Target, the C-terminal domain of a bacterial ribosome maturation factor RimP: MAAIGTGRGPAPQEIKSFVGRKVRLELSPGSPLGDSLVGTLVGTIDAADGLVAVLEPEGRPGARVSCHYHYIRAIRPL
Starting binder, a nanobody: QVQLVESGGGSVQAGGSLRLSCAASGKLHAAFPIGWFRQAPGKEREGVAALRLGDRGTYYADSVKGRFTVSLDNAKNTVYLQMNSLKPEDTALYYCAALEFIGPLTLDPRLYAYWGQGTQVTVSA

The two are predicted to dock like this:
Amino acid sequence: MAAIGTGRGPAPQEIKSFVGRKVRLELSPGSPLGDSLVGTLVGTIDAADGLVAVLEPEGRPGARVSCHYHYIRAIRPL
Amino acid sequence: QVQLVESGGGSVQAGGSLRLSCAASGKLHAAFPIGWFRQAPGKEREGVAALRLGDRGTYYADSVKGRFTVSLDNAKNTVYLQMNSLKPEDTALYYCAALEFIGPLTLDPRLYAYWGQGTQVTVSA
């Protein structure tokens, strides 16, 4: 709890630990998707410039939204 | 859902030009990059160029930089790839793809969620 939202985003290994779970992501300021995103973390991709989280957004079955980990400020299980 | 339809492929001699079109049906969001990818026989699909709709940022593979230009016609919901100074090495099946993405603009095909059917480009020596 104390480490989440301290102004430092979660490490890649912490994000990977949520694969398969419904989560809420707090997003970087100015995100075109707003301040937060709720969905199931369906997987991650190790891209050349860092980890990318892949989510199925809540209420949009089959849709995919991806987020580079530098743009994630916090991740919480739901 | 987004459907993407490519057009404009064909055969040209080396040094020639082609313009590919990617018409999108469905609502595009400012977070959607549109990317162009290509796959030659026996090779993996590779990124060519991408454009982010919200700020018109672009990114090019080194092999096409200076020769290819990606652009958007927002009124027609269409992204173009202008290909100049074509080489036989540019011969490939060209795809457009889209991704709802929060991050740096990318040519990694694994990240793209919606794909067109492809259009063939053949460049003869």

RimP helps bacteria assemble the small subunit of the ribosome. The structures and outcomes below are all a prediction model's reading of the interface; none was measured in a laboratory. Residues are numbered sequentially along each chain as shown, not by an antibody numbering scheme.

The site on the target combines a greasy patch with a polar, charged rim. Leu27, Ile45, Val52, Val65 and Cys67 lie in strands, Pro32 and Leu33 sit in a loop, and Tyr71 comes from a helix. Around them are Asp46, Asp49, Arg60, Arg64, Ser66 and His68.

In the starting model, the binder meets this surface mostly with CDR3, its longest loop. The backbones of binder Glu100 and Ile102 hydrogen-bond with the target backbone at Ser66 and His68. The Glu100 side chain forms a salt bridge with target Arg60, while Ile102 sits among Leu27, Leu33, Cys67 and Tyr71. Phe101 lies against Val52, Ser66 and Cys67, and Pro104 against His68 and Tyr71. Further along the loop, Arg110 hydrogen-bonds to the backbone of Asp46, and Leu111 covers Ile45 and Val52. From CDR1, Ala31 touches Pro32.

The first variant carried F101M + A113D, both in CDR3. It was predicted to diminish binding greatly, so the starting design stayed in place. Phe101 had been lying against Val52, Ser66 and Cys67 of the target, and Ala113 had only grazed Arg64. With both changes made, the model no longer settled on a reliable arrangement of the two proteins, so there are no new contacts to interpret. Nor can the damage be assigned to either change, since they were made together.

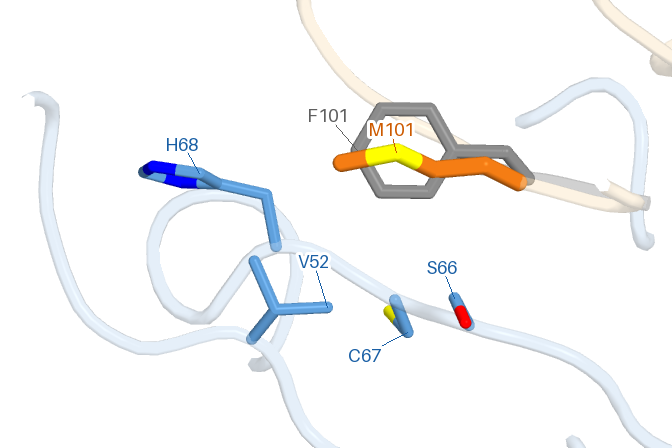
F101M, with the old side chain in gray, the new one in orange and target residues Val52, Ser66, Cys67 and His68 in blue. Each close-up shows one of several predicted models, with close polar atoms joined by dashes; the text follows the consensus of the predictions, so the two can differ.

Next came P33T, a single change in CDR1. The modelled interaction got much stronger, and this variant became the best design so far. Yet neither Pro33 nor Thr33 made a steady contact with the target. The differences appeared elsewhere: binder Phe101 now also reached target His68, Ala113 settled against Arg64, and Glu100 gave up its contact with Leu33. These small shifts don't explain so large a gain. Proline restricts a backbone more than threonine does, so an indirect effect on the binder's own loop is possible, but the contacts can't confirm it.

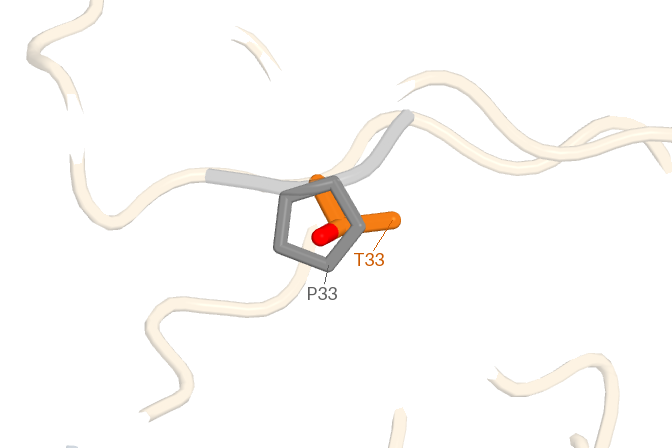
P33T in CDR1, where no target residue is close enough to be drawn.

L99I + Y114N altered two positions in CDR3. The calculation saw no real difference in binding, and the best design so far was kept. At position 99, leucine and isoleucine both just brushed target Ser66, as might be expected of two greasy side chains of equal size. At position 114 more changed: the tyrosine side chain had hydrogen-bonded to the backbone of Arg64, and the asparagine made no steady contact. Neighboring Ala113 also let go of Arg64. The unchanged outcome suggests that these contacts at the rim add little to the prediction, at least in this pairing.

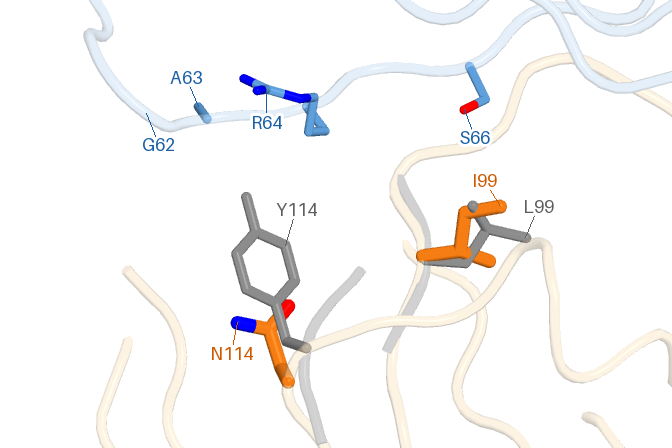
Y114N and L99I, with target residues Gly62, Ala63, Arg64 and Ser66.

D55N, in CDR2, replaced an acidic side chain with a neutral one of nearly the same size. It was disfavored by the calculation, and the change was not carried forward. Asp55 had made only a light contact with target Ala2, near the start of the chain, and Asn55 made no steady one. Because the two side chains are so similar in size, the lost negative charge is the likelier reason, though the contacts name no partner for that charge.

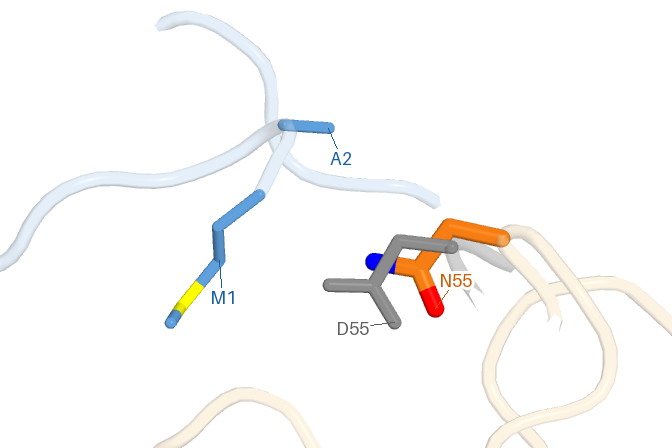
D55N, with target residues Met1 and Ala2.

With D108M, an acidic residue in CDR3 became a long, greasy one. Predicted binding stayed about level, so the best design so far did not change. Asp108 had merely brushed target Ala47, whereas Met108 lay against both Ile45 and Ala47. In the same model, however, binder Arg110 lost its hydrogen bond to the backbone of Asp46. The likely reading is a trade, with new greasy contact offset by a lost polar one.

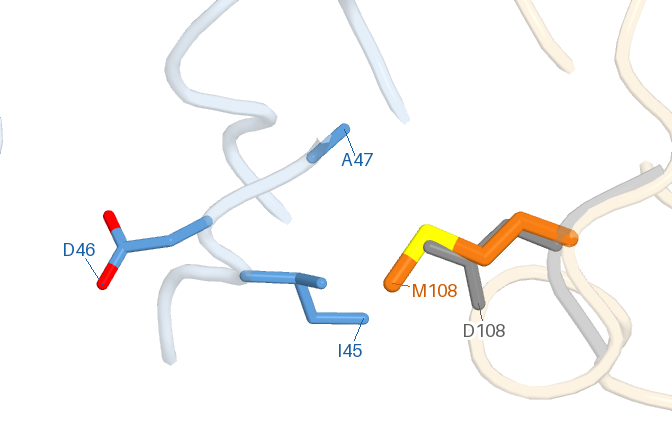
D108M, with target residues Ile45, Asp46 and Ala47.

A31L + D55M changed one residue in CDR1 and one in CDR2. The modelled interaction became much weaker, and neither change was kept. Ala31 had touched both Pro32 and Leu33 of the target; the larger Leu31 held on to Leu33 alone. Met55 lost the light contact that Asp55 had made with Ala2, and binder Pro104 came away from Tyr71. Removing the charge at position 55 had already been unfavorable in D55N, so that change may have contributed here, but the pair doesn't show how much each one cost.

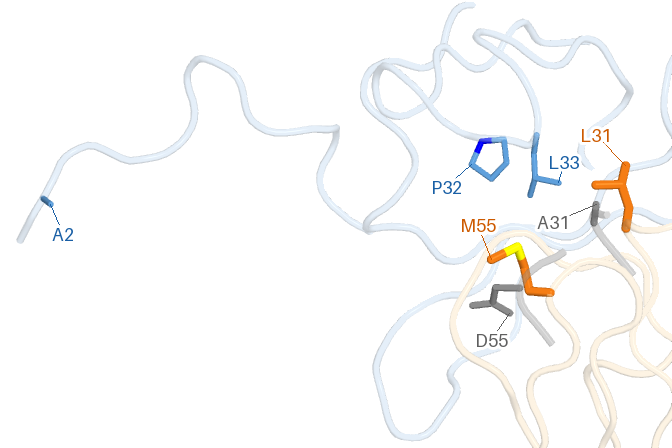
A31L and D55M, with target residues Ala2, Pro32 and Leu33.

P104I was a single swap in CDR3, from one nonpolar residue to another. It was predicted to diminish binding severely, and proline was retained. Pro104 had rested against the rings of target His68 and Tyr71. Ile104 lost both and lay near Asp49 instead. An isoleucine gains little from an acidic neighbor, which probably accounts for part of the drop.

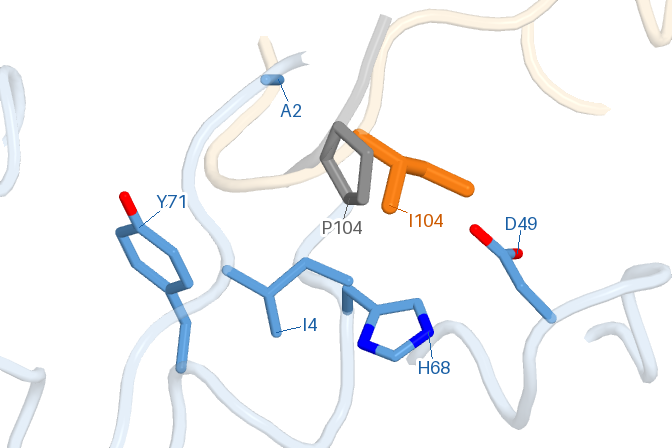
P104I, with target residues Ala2, Ile4, Asp49, His68 and Tyr71.

I102Y placed a larger side chain with a polar hydroxyl at the center of CDR3. The calculation disfavored it, and isoleucine stayed. Ile102 had been surrounded by Leu27, Leu33, Cys67 and Tyr71 of the target. Tyr102 left that group, hydrogen-bonding to Asp49 and lying against Val52 and His68, while its backbone kept its hydrogen bonds with Ser66 and His68. Binder Phe101 was displaced too, trading Val52 and His68 for Pro32, Leu33 and Tyr71. The tyrosine's polar group is probably a poor match for the greasy pocket that the isoleucine had filled.

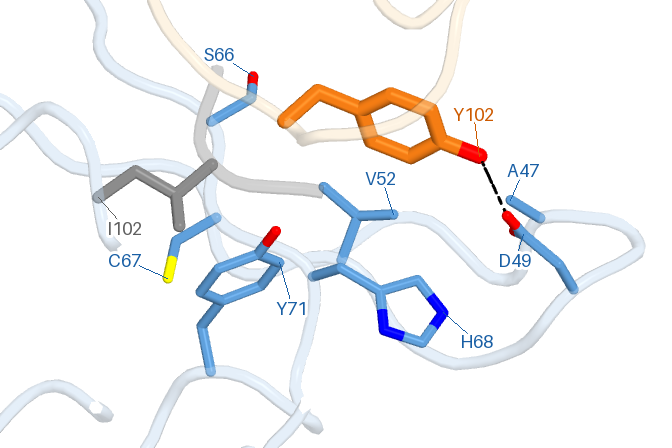
I102Y, with target residues Ala47, Asp49, Val52, Ser66, Cys67, His68 and Tyr71.

G54W + E100Y paired a large aromatic residue in CDR2 with the loss of an acidic one in CDR3. Predicted binding fell sharply, and the best design so far stood. Gly54 had only grazed target Met1, while Trp54 covered Ala2, Ala3 and Pro32, a clear gain in contact. Tyr100 kept the backbone hydrogen bond with Ser66 and the contact with Val65, and it added Leu33, but it could not form the salt bridge that Glu100 had made with Arg60. That lost charge pairing is a plausible cause, although the tryptophan may share the blame.

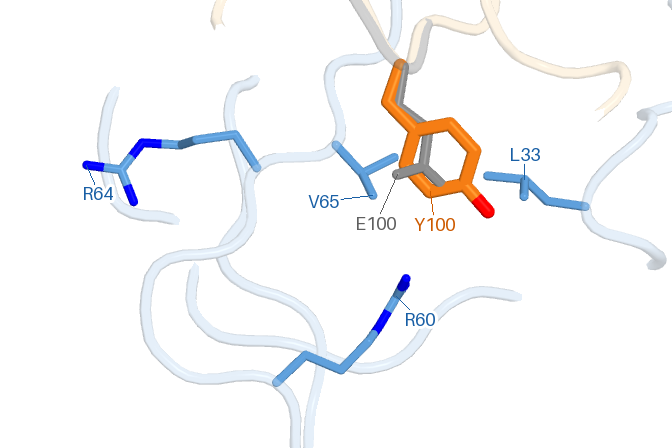
E100Y, with target residues Leu33, Arg60, Arg64 and Val65.

R110P + Y114N altered two CDR3 residues whose side chains each hydrogen-bonded to the target backbone. The modelled interaction got weaker, and both original residues were kept. Arg110 had bonded to the backbone of Asp46 and rested on Ile45; Pro110 just brushed Ile45. Asn114 again lost the bond to the backbone of Arg64, and Ala113 again came away from that residue. Since Y114N had made little difference when paired with L99I, suspicion falls on R110P, whose proline lacks both the charge and the reach of arginine. This variant alone doesn't prove it.

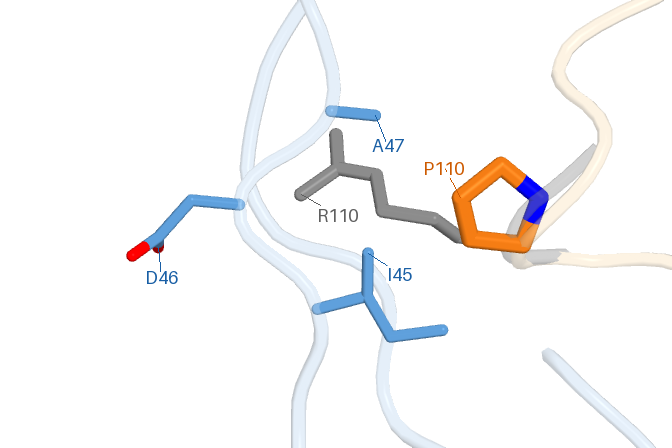
R110P, with target residues Ile45, Asp46 and Ala47.

H29N + F101M joined a change in CDR1 to one in CDR3. The pair was predicted to boost binding, and this variant became the best design so far. His29 and Asn29 both made the same light contact with target Leu33. At position 101, methionine kept the phenylalanine's contacts with Val52, Ser66 and His68 but lost the one with Cys67. Nothing in these contacts accounts for the gain, and the two changes were not tested separately. What the model does show is that a flexible, nonpolar methionine can cover most of the surface that the aromatic ring had covered.

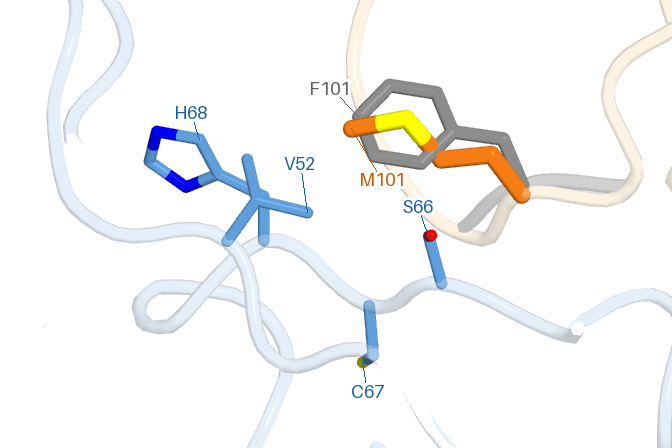
F101M, with target residues Val52, Ser66, Cys67 and His68.

G103N + L111I changed two more positions in CDR3. Binding was predicted to drop by a large margin, so glycine and leucine remained. Ile111 held the same target residues as Leu111, Ile45 and Val52. Asn103 gained a hydrogen bond to the backbone of His68, where Gly103 had only grazed His68 and Tyr71. Meanwhile, binder Met101 lost Val52 and His68. One possible reason is that a side chain at position 103 takes up room its neighbors need, but the pairing leaves the cause open.

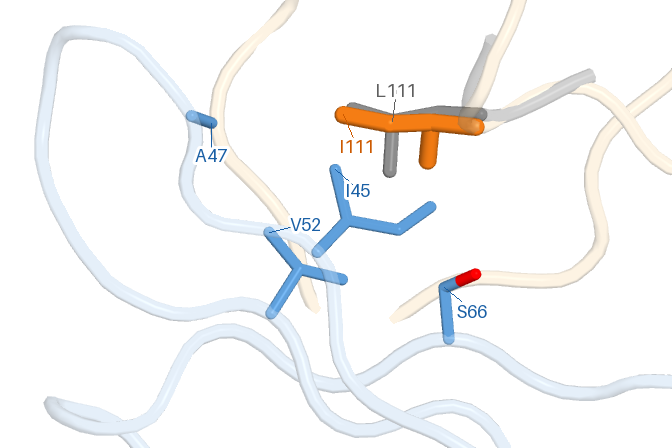
L111I, with target residues Ile45, Ala47, Val52 and Ser66.

G103W tested the same glycine by itself, with the largest side chain available. The calculation strongly disfavored it, and the glycine was kept. Trp103 made real contact with Pro32 and Tyr71 of the target, more than the glycine ever had, but Met101 again lost His68. Here the large drop belongs to a single change, and the tryptophan's bulk is the likeliest reason.

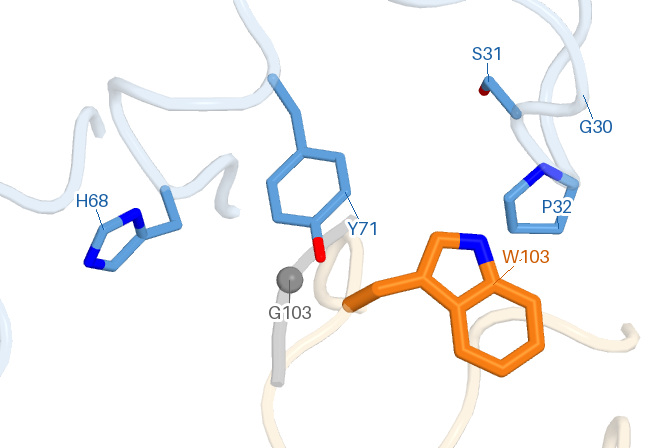
G103W, with target residues Gly30, Ser31, Pro32, His68 and Tyr71.

R52P + L99F changed one residue in CDR2 and one in CDR3. The modelled interaction weakened greatly, and neither change was adopted. Arg52 had lightly touched target Ala2, and Pro52 made no steady contact. Phe99 lay more firmly against Ser66 than Leu99 had, yet Met101 lost both Val52 and His68. The larger ring at position 99 may have disturbed its neighbors, but the loss of the arginine could matter as well.

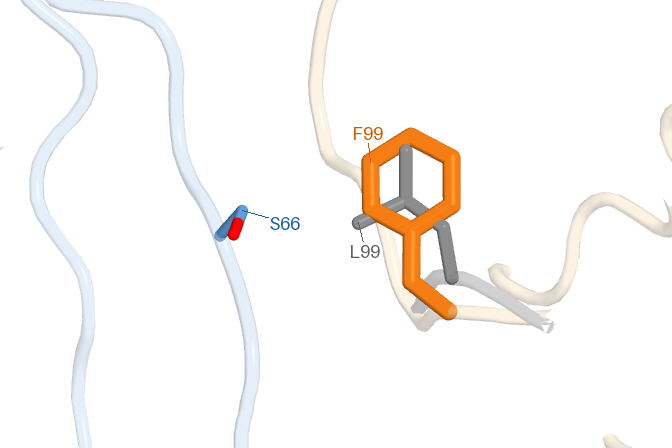
L99F, with target residue Ser66.

A31Y + Y114T put a tyrosine into CDR1 and removed one from CDR3. It was predicted to diminish binding severely, and the best design so far was unchanged. Tyr31 kept Pro32 and Leu33 and added a hydrogen bond to the backbone of Pro32, so on contacts alone it looked like an improvement. Thr114 lost the hydrogen bond to the backbone of Arg64. Losing that bond had cost little in L99I + Y114N, so the size of Tyr31 is a reasonable suspect, though not an isolated one.

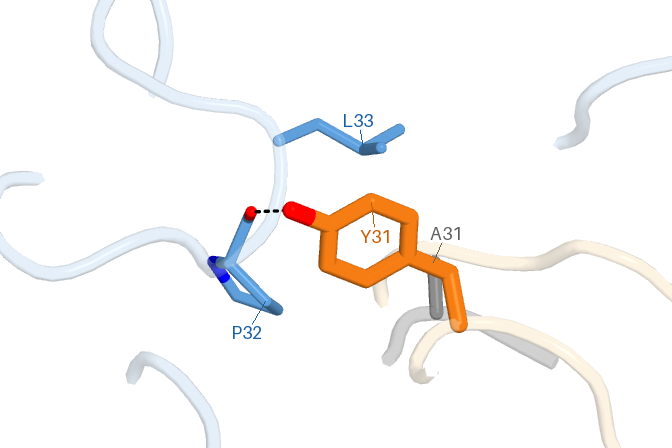
A31Y, with target residues Pro32 and Leu33.

I102F returned to the center of CDR3 with an aromatic residue that lacks tyrosine's hydroxyl. Predicted binding came out about even, so the isoleucine stayed. Phe102 kept Leu27, Leu33, Cys67 and Tyr71, along with both backbone hydrogen bonds, and spread onto Ser28, Gly30, Ser31 and Pro32. The pocket appears to accept a larger side chain as long as it is nonpolar, though the added contact brought no predicted benefit.

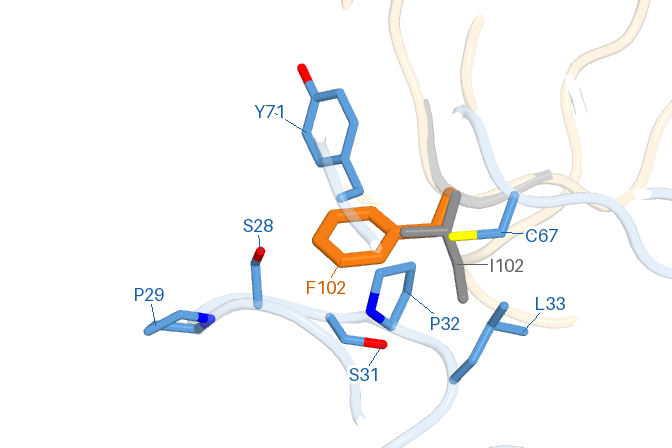
I102F, with target residues Ser28, Pro29, Ser31, Pro32, Leu33, Cys67 and Tyr71.

L99N + E100Y changed two adjacent residues in CDR3. Binding was predicted to be far weaker, and neither change was kept. Asn99 gained a hydrogen bond to Ser66, and Ala30 and Ile102 of the binder both picked up Pro32. Tyr100 kept Val65 and its backbone bond with Ser66 but again lost the salt bridge with Arg60, and Met101 lost all its steady contacts. The missing charge pair is a likely contributor, as it was in G54W + E100Y, but both variants carried a second change.

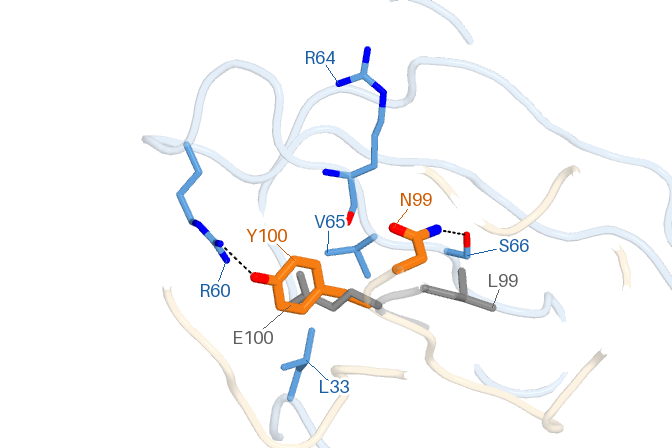
E100Y and L99N, with target residues Leu33, Arg60, Arg64, Val65 and Ser66.

The best design overall was therefore the H29N + F101M variant, which also carried P33T from earlier. Its predicted binding is much stronger than that of the starting design, and the model is confident in its interface.

Final binder: QVQLVESGGGSVQAGGSLRLSCAASGKLNAAFTIGWFRQAPGKEREGVAALRLGDRGTYYADSVKGRFTVSLDNAKNTVYLQMNSLKPEDTALYYCAALEMIGPLTLDPRLYAYWGQGTQVTVSA

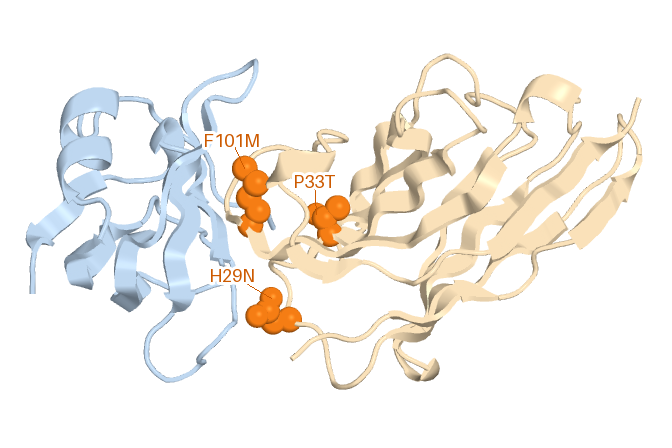
The whole final complex, with the target in pale blue, the binder in pale orange and the side chains that differ from the start shown as orange spheres.

Taken together, the predictions favor a binder that meets this target through CDR3, with support from CDR1. Position 102 needs a nonpolar side chain for the pocket formed by Leu27, Leu33, Cys67 and Tyr71: isoleucine and phenylalanine scored alike, while tyrosine was worse. Position 104 favors proline against His68 and Tyr71, and isoleucine was a poor substitute. Position 103 favors glycine; tryptophan was strongly disfavored by itself, and asparagine fared badly in a pair.

Other preferences are less certain. An acidic residue at position 100 can pair with Arg60, and both variants that lost it did much worse, each alongside another change. Arginine at position 110 probably helps by reaching the backbone of Asp46, although D108M held level without that bond. A small residue at position 31 looks safest beside Pro32 and Leu33, since leucine and tyrosine both appeared in much weaker pairs. Methionine works at position 101 in the best design, but its own share of the gain is unknown. Aspartate is preferred over asparagine at position 55, and threonine over proline at position 33, for reasons the contacts don't reveal.

What to avoid is a polar group in the greasy pocket, bulk at position 103, and the loss of the negative charge facing Arg60. It is also unwise to judge a change by added contact alone: G103W touched more of the target and was still predicted to bind far less well.